# Tuning a minibinder against a Salmonella DUF1076 protein

The surface this binder covers on the DUF1076 domain-containing protein of Salmonella enterica has two parts: a glutamate-rich stretch of helix and loop surrounding a leucine, and a strand region bearing aromatic side chains. The binder is a helical protein of 88 residues.

Target sequence: MQSDIMRSQLHKKIEEFSFPVDTEGFLCAEEYLKCPITLDVPKNGVFVKVSSQSDVCCLFDKDALLNLVRQELKHPLSREPISMDMIVRKRDCYFNTSREKFTSI

Starting binder: VSEAEELREMLEDVKRLKKRLRRKKRRSSSSVRRELEKAVKRFIRLYADFLKRVLGVSDKEEIDREVNQMTLDELEELIEEVLKAIEQ

This is the structural model for those sequences.
Amino acid sequence: MQSDIMRSQLHKKIEEFSFPVDTEGFLCAEEYLKCPITLDVPKNGVFVKVSSQSDVCCLFDKDALLNLVRQELKHPLSREPISMDMIVRKRDCYFNTSREKFTSI
Amino acid sequence: VSEAEELREMLEDVKRLKKRLRRKKRRSSSSVRRELEKAVKRFIRLYADFLKRVLGVSDKEEIDREVNQMTLDELEELIEEVLKAIEQ
């Protein structure tokens, strides 16, 4: 029951913070726009921190991330459970050219 | 080669890259986006002082944030604005 409530809250946040991906709104190389799960540029994306203690973000396909959370699978890079604080808004992430990574404000 | 001439060449490169991206050729888009990222990185590196004034920001991290949230059209407009500032 507690974990079902958490997954429901995560689902809602992922839906709320997701956005249609317009590649003209990004100036980085295509590799940084590829979802770590699907390995393609998502049509609808959401930024997810690599871990709760990191400012580094990856762009995920919304539906793939929802499925990952539903199955209680771990973040593919950090192997941490996905938590509420790892889901970040589009406007709070930007591509940092010197680090060659998306980072959160 | 002057600052203005180098930036004018960069503006033409960005216009060319934008045109190539809009033609929807899957084979070429990855390499075009890599060229675009390199151009943005060079623009920020070489024109940081002008960008601080034009964008009203205080450091390079803020430049990165402002520029990398722009669309291709907004980037082109920013380069034109910086070019005007240099040449006037």

All structures and shifts in binding described here are computed, and none is measured. Each step changes the baseline, the best design up to that point.

## T to N at position 71

What does T to N at position 71 do to complex formation?

Complex formation is predicted to be favoured, and the variant becomes the baseline. In a binder loop, T71 rests against target G25, whereas N71 only grazes target E24, G25 and L27. Binder D73 also no longer sits near target E24, so relief of charge repulsion may explain the gain.

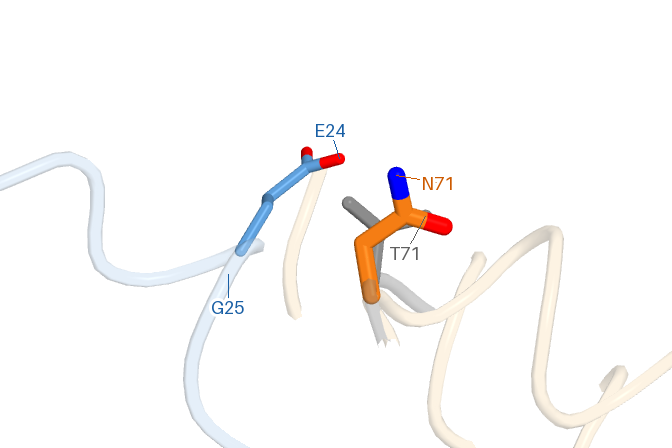
T to N at position 71, with the old side chain gray, the new one orange, and target E24 and G25 blue. Each close-up shows one of several predicted models, with close polar atoms joined by dashes; some don't hold up in repeat predictions, and the text doesn't count them.

## E to Y at position 37, Q to E at position 69

True or false: this pair of changes would cost the binder some binding.

True; a large loss is predicted, and the baseline stays. Binder E37, in helix 2, lies against target C28, A29 and F95 and hydrogen-bonds to the A29 backbone. Binder Q69, in helix 3, bonds to the backbone of target R91. The variant cannot be placed reliably, and neither change can be blamed alone.

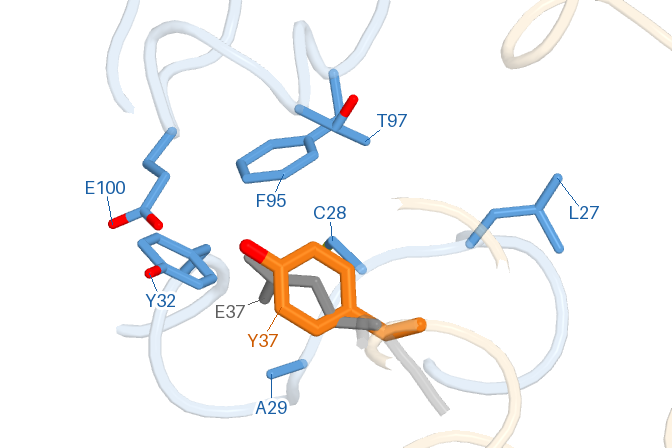
E to Y at position 37, with target C28, A29, F95 and E100.

## E to K at position 61, L to I at position 72

How does this variant stack up against the baseline?

Predicted binding is roughly level, so neither change is kept. In helix 3, K61 gives up the hydrogen bond from E61 to target Y94. In helix 4, I72 loses leucine's packing against target E24 and L27 but keeps the backbone bond to E24. A new bond from binder N68 to target T97 may compensate.

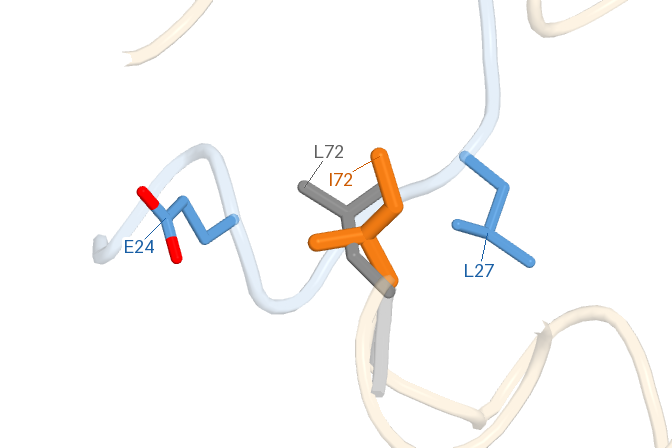
L to I at position 72, beside target E24 and L27.

## S to R at position 30

Is S to R at position 30 bad news for binding?

Yes, the prediction is very bad news, and the change is dropped. Serine in helix 2 only brushes target E30, while arginine brings its positive charge near target K34. The salt bridge from binder R34 to target E31 also disappears, though these contacts may not account for so large a loss.

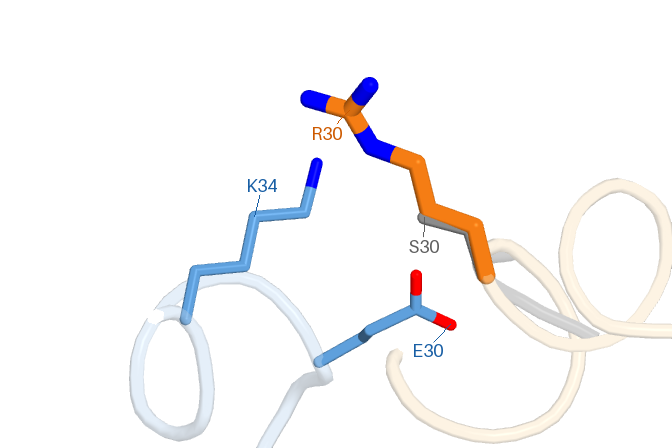
S to R at position 30, with target E30 and K34.

## E to H at position 37, V to A at position 40, V to I at position 67

True or false: with these changes, the binder no longer binds as well as the baseline.

True; it is predicted to bind far less well and is set aside. In the baseline, binder E37 bonds to the backbone of target A29, V40 packs against target L27, and V67 skims that leucine. Alanine may cover L27 poorly, but no dependable complex emerges to show which change matters.

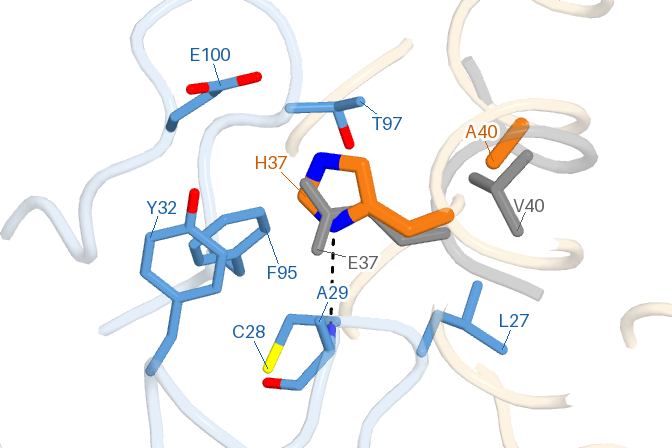
E to H at position 37 and V to A at position 40, with target L27, A29 and F95.

## D to N at position 64, L to F at position 75

Is it correct to say that this variant outperforms the baseline?

Correct; it is predicted to bind better, and both changes carry forward. In helix 3, N64 keeps aspartate's hydrogen bonds to target T97 and adds one to N96, plausibly because an amide can donate as well as accept. In helix 4, F75 meets target L27 as leucine does. Binder E61 gains a bond to target N96, while binder R34 loses its bridge to target E31. Neither change earns separate credit.

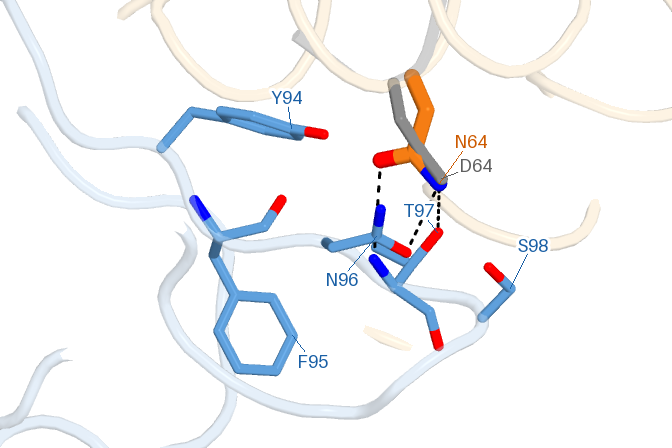
D to N at position 64, with target N96, T97 and S98.

## K to Q at position 41, N to D at position 71

What do these two changes do to complex formation?

Complex formation is predicted to be disfavoured, so the baseline holds. In helix 2, K41 forms a salt bridge with target E100. Neutral Q41 loses it, despite bonding to the backbone of target T97. Binder D71 makes the same faint contacts as N71, but adds negative charge near target E24. Either change could suit this acidic surface poorly.

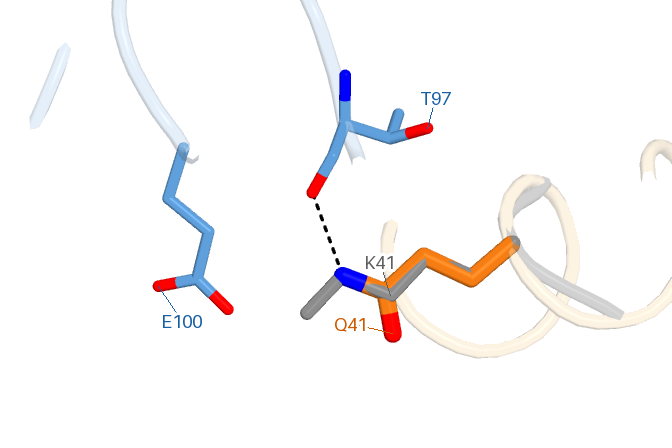
K to Q at position 41, with target T97 and E100.

## E to Q at position 37, K to V at position 60, N to G at position 68

True or false: these changes would cost the binder some binding.

False; it is predicted to gain binding, and all three enter the baseline. Binder Q37 still touches target C28 and F95 and bonds to the A29 backbone, without holding a negative charge near target E100. In helix 3, G68 bonds backbone to backbone with target F95, while position 60 makes no lasting contact before or after. Binder N64 trades its bonds to target N96 and the T97 backbone for one to S98. Less repulsion and a closer backbone fit may both help.

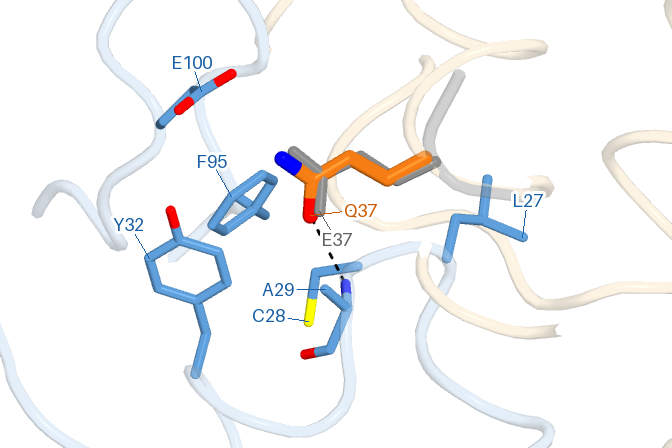
E to Q at position 37, with target C28, A29, F95 and E100.

## V to N at position 67

How does V to N at position 67 compare with the baseline?

It falls far behind in predicted binding and is discarded. Binder V67, in helix 3, has only a glancing contact with target L27, yet the variant finds no trustworthy placement. The contacts do not explain this; perhaps a nonpolar side chain here supports the binder's own fold.

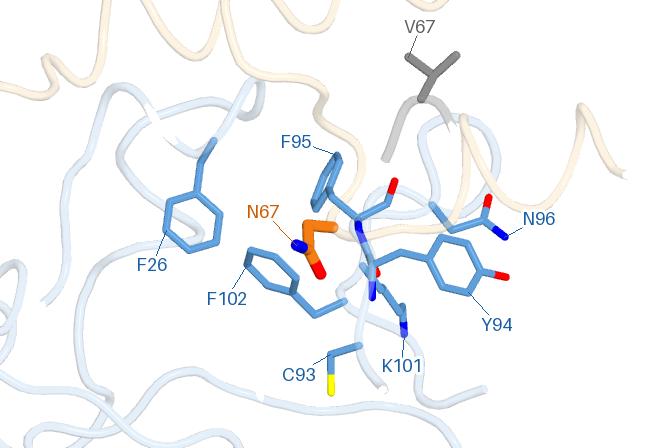
V to N at position 67, overlaid on the earlier design's pose, with target F26, Y94 and F95.

## R to K at position 33, Q to K at position 37, E to Y at position 61

Are these three changes bad news for binding?

Yes, predicted binding drops sharply, and none is kept. Binder R33, in helix 2, hydrogen-bonds to the backbones of target T23, F26 and C28, a network that lysine's single amine is unlikely to reproduce. Binder Q37 and E61 bond to target A29 and N96, respectively. The variant's position on the target is uncertain, so the cause stays open.

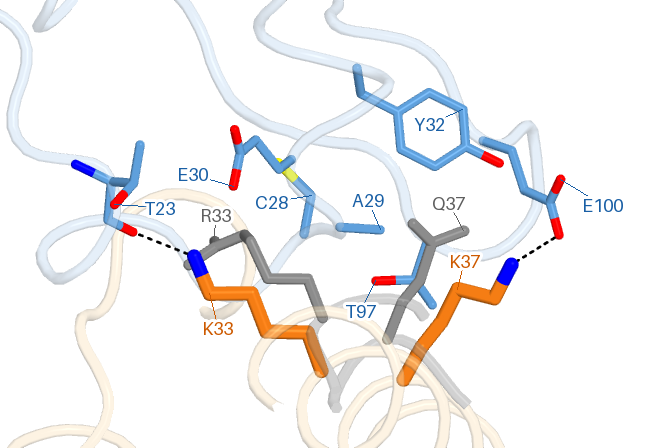
R to K at position 33 and Q to K at position 37, with target T23, C28, A29 and E100.

## R to L at position 33

True or false: with R to L at position 33, the binder no longer matches the baseline.

True; it is predicted to bind less well, so arginine stays. Leucine preserves the packing against target T23, A29 and E30, but its side chain cannot hydrogen-bond to the target backbone. This lone change suggests that arginine's bonds matter beyond the space it fills.

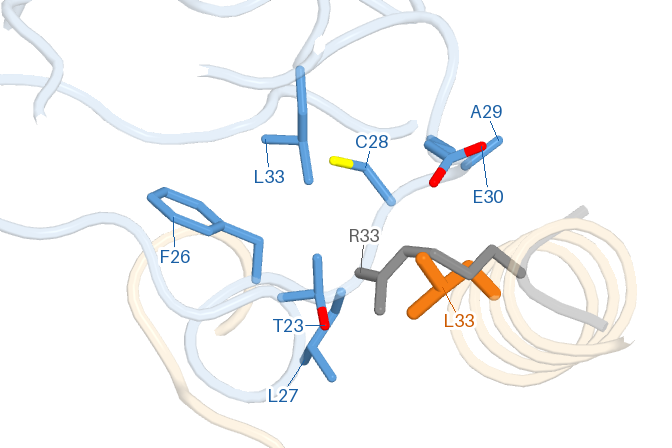
R to L at position 33, with target T23, F26, C28, A29 and E30.

## A to E at position 85

Is it correct to say that A to E at position 85 outperforms the baseline?

Incorrect; predicted binding is on par, and alanine remains. Neither side chain at this helix 4 position engages the target steadily, which probably explains why the added charge matters little.

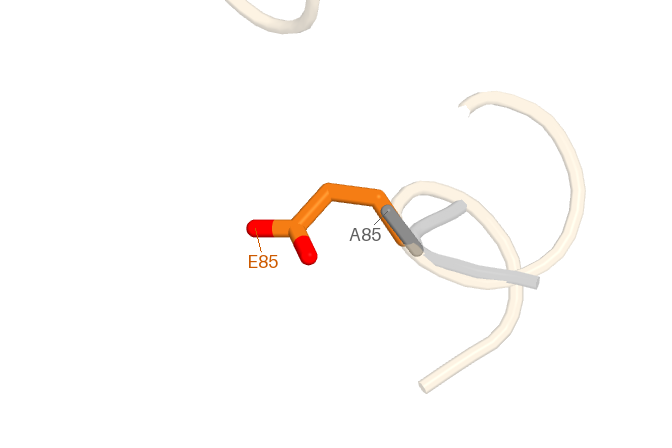
A to E at position 85, with no target residue close enough to draw.

## V to S at position 1, S to R at position 30

What does this pair do to complex formation?

It is predicted to leave complex formation about the same and is not adopted. The binder's first residue has no stable target contact either way. Binder R30 again approaches target K34, so that repulsion alone cannot explain its earlier loss. Both the baseline and the accompanying change differ in this step.

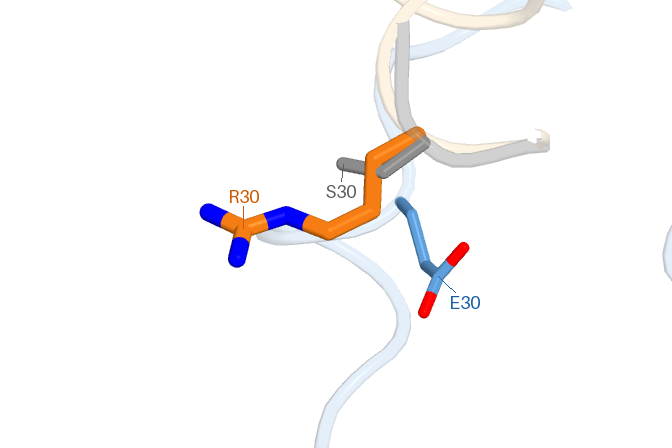
S to R at position 30, beside target E30.

## L to I at position 72

True or false: L to I at position 72 alone would cost some binding.

False; binding is predicted to be retained, though the baseline keeps leucine. Binder I72 loses packing against target E24 but holds the backbone bond to it and still meets target L27. Either nonpolar side chain appears adequate.

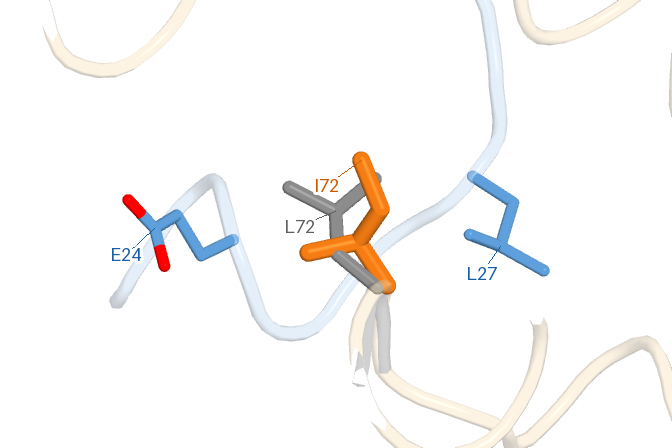
L to I at position 72, with target E24 and L27.

## R to K at position 34, Q to I at position 37, F to I at position 75

How does this variant stack up on binding?

It is predicted to trail far behind, leaving the baseline in place. The binder's K34 lacks the salt bridge that R34 makes to target E31 in this baseline. Binder I37 lies against target L27, F95 and T97 but loses the bond to A29. Binder I75 still reaches target L27, although binder L36 no longer does. The lost polar contacts may contribute, but no change is isolated.

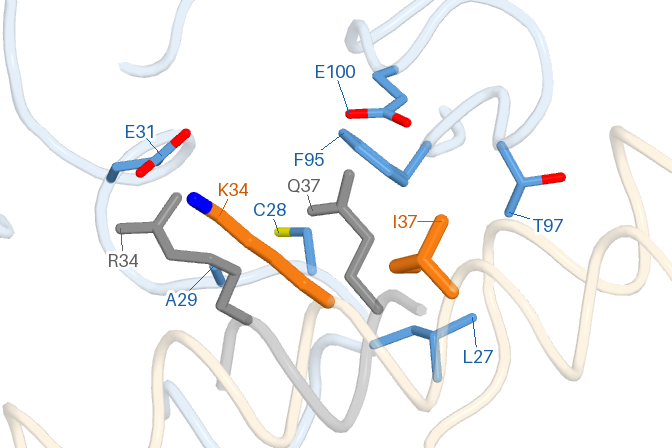
Q to I at position 37 and R to K at position 34, with target A29, E31 and F95.

## L to I at position 21, S to R at position 30

Is this pair bad news for binding?

No, the prediction is neither good nor bad, and the baseline stands. In helix 1, I21 brushes target E24, where L21 has no steady contact. Binder R30 again sits near target K34, and binder N64 loses its bond to target S98, with no evident net cost.

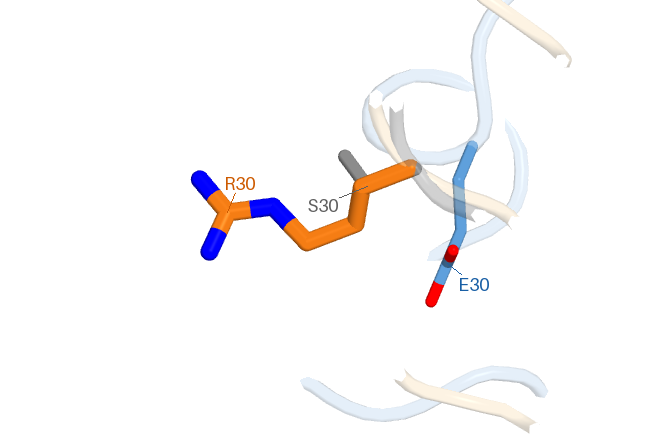
S to R at position 30, with target E30.

## R to V at position 33, R to K at position 65, L to S at position 72

Is it correct to say that this variant outperforms the baseline?

Incorrect; it is predicted to underperform by a wide margin and is not kept. Binder V33 loses arginine's bonds to the target backbone, and S72 loses the bond to target E24 and most contact with L27. Binder K65 still rests on target Y94, but binder R22 parts from target E24. Loosening several holds on one target segment probably adds up.

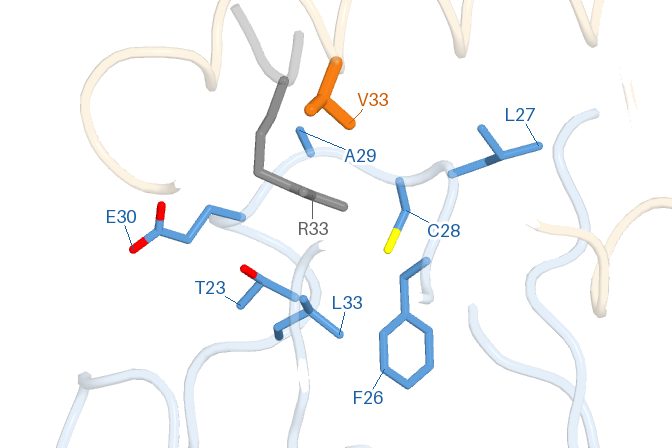
R to V at position 33, with target T23, F26, C28 and A29.

## The resulting design and what the target wants

The best design combines E to Q at position 37, K to V at position 60, D to N at position 64, N to G at position 68, T to N at position 71 and L to F at position 75. It is predicted to bind far better than the start, with a confidently modelled interface.

Final binder: VSEAEELREMLEDVKRLKKRLRRKKRRSSSSVRRELQKAVKRFIRLYADFLKRVLGVSDVEEINREVGQMNLDEFEELIEEVLKAIEQ

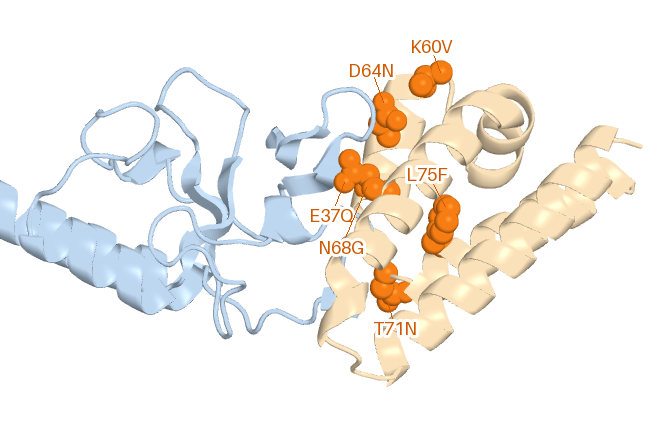
The whole final complex, with the target pale blue, the binder pale orange and side chains that differ from the start as orange spheres.

The predictions favour a binder that hydrogen-bonds to the target's exposed backbone, through arginine at position 33, glutamines at 37 and 69, and its own backbone at 68 and 72. They favour nonpolar side chains at 36, 40, 72 and 75 around target L27, and positive ones at 22, 34 and 41 facing target E24, E31 and E100. Binder E61 and N64 supply polar contacts to target N96 and S98, binder R65 covers target Y94, and asparagine suits loop position 71.

The clearest things to avoid, judging by single changes, are leucine at 33 and asparagine at 67. Arginine at 30 brings no predicted gain and in one setting a large loss. Combined changes argue more tentatively against aromatic, positive or purely nonpolar side chains at 37, small ones at 40 and 72, losing the charge at 41, and adding acids at 69 or 71.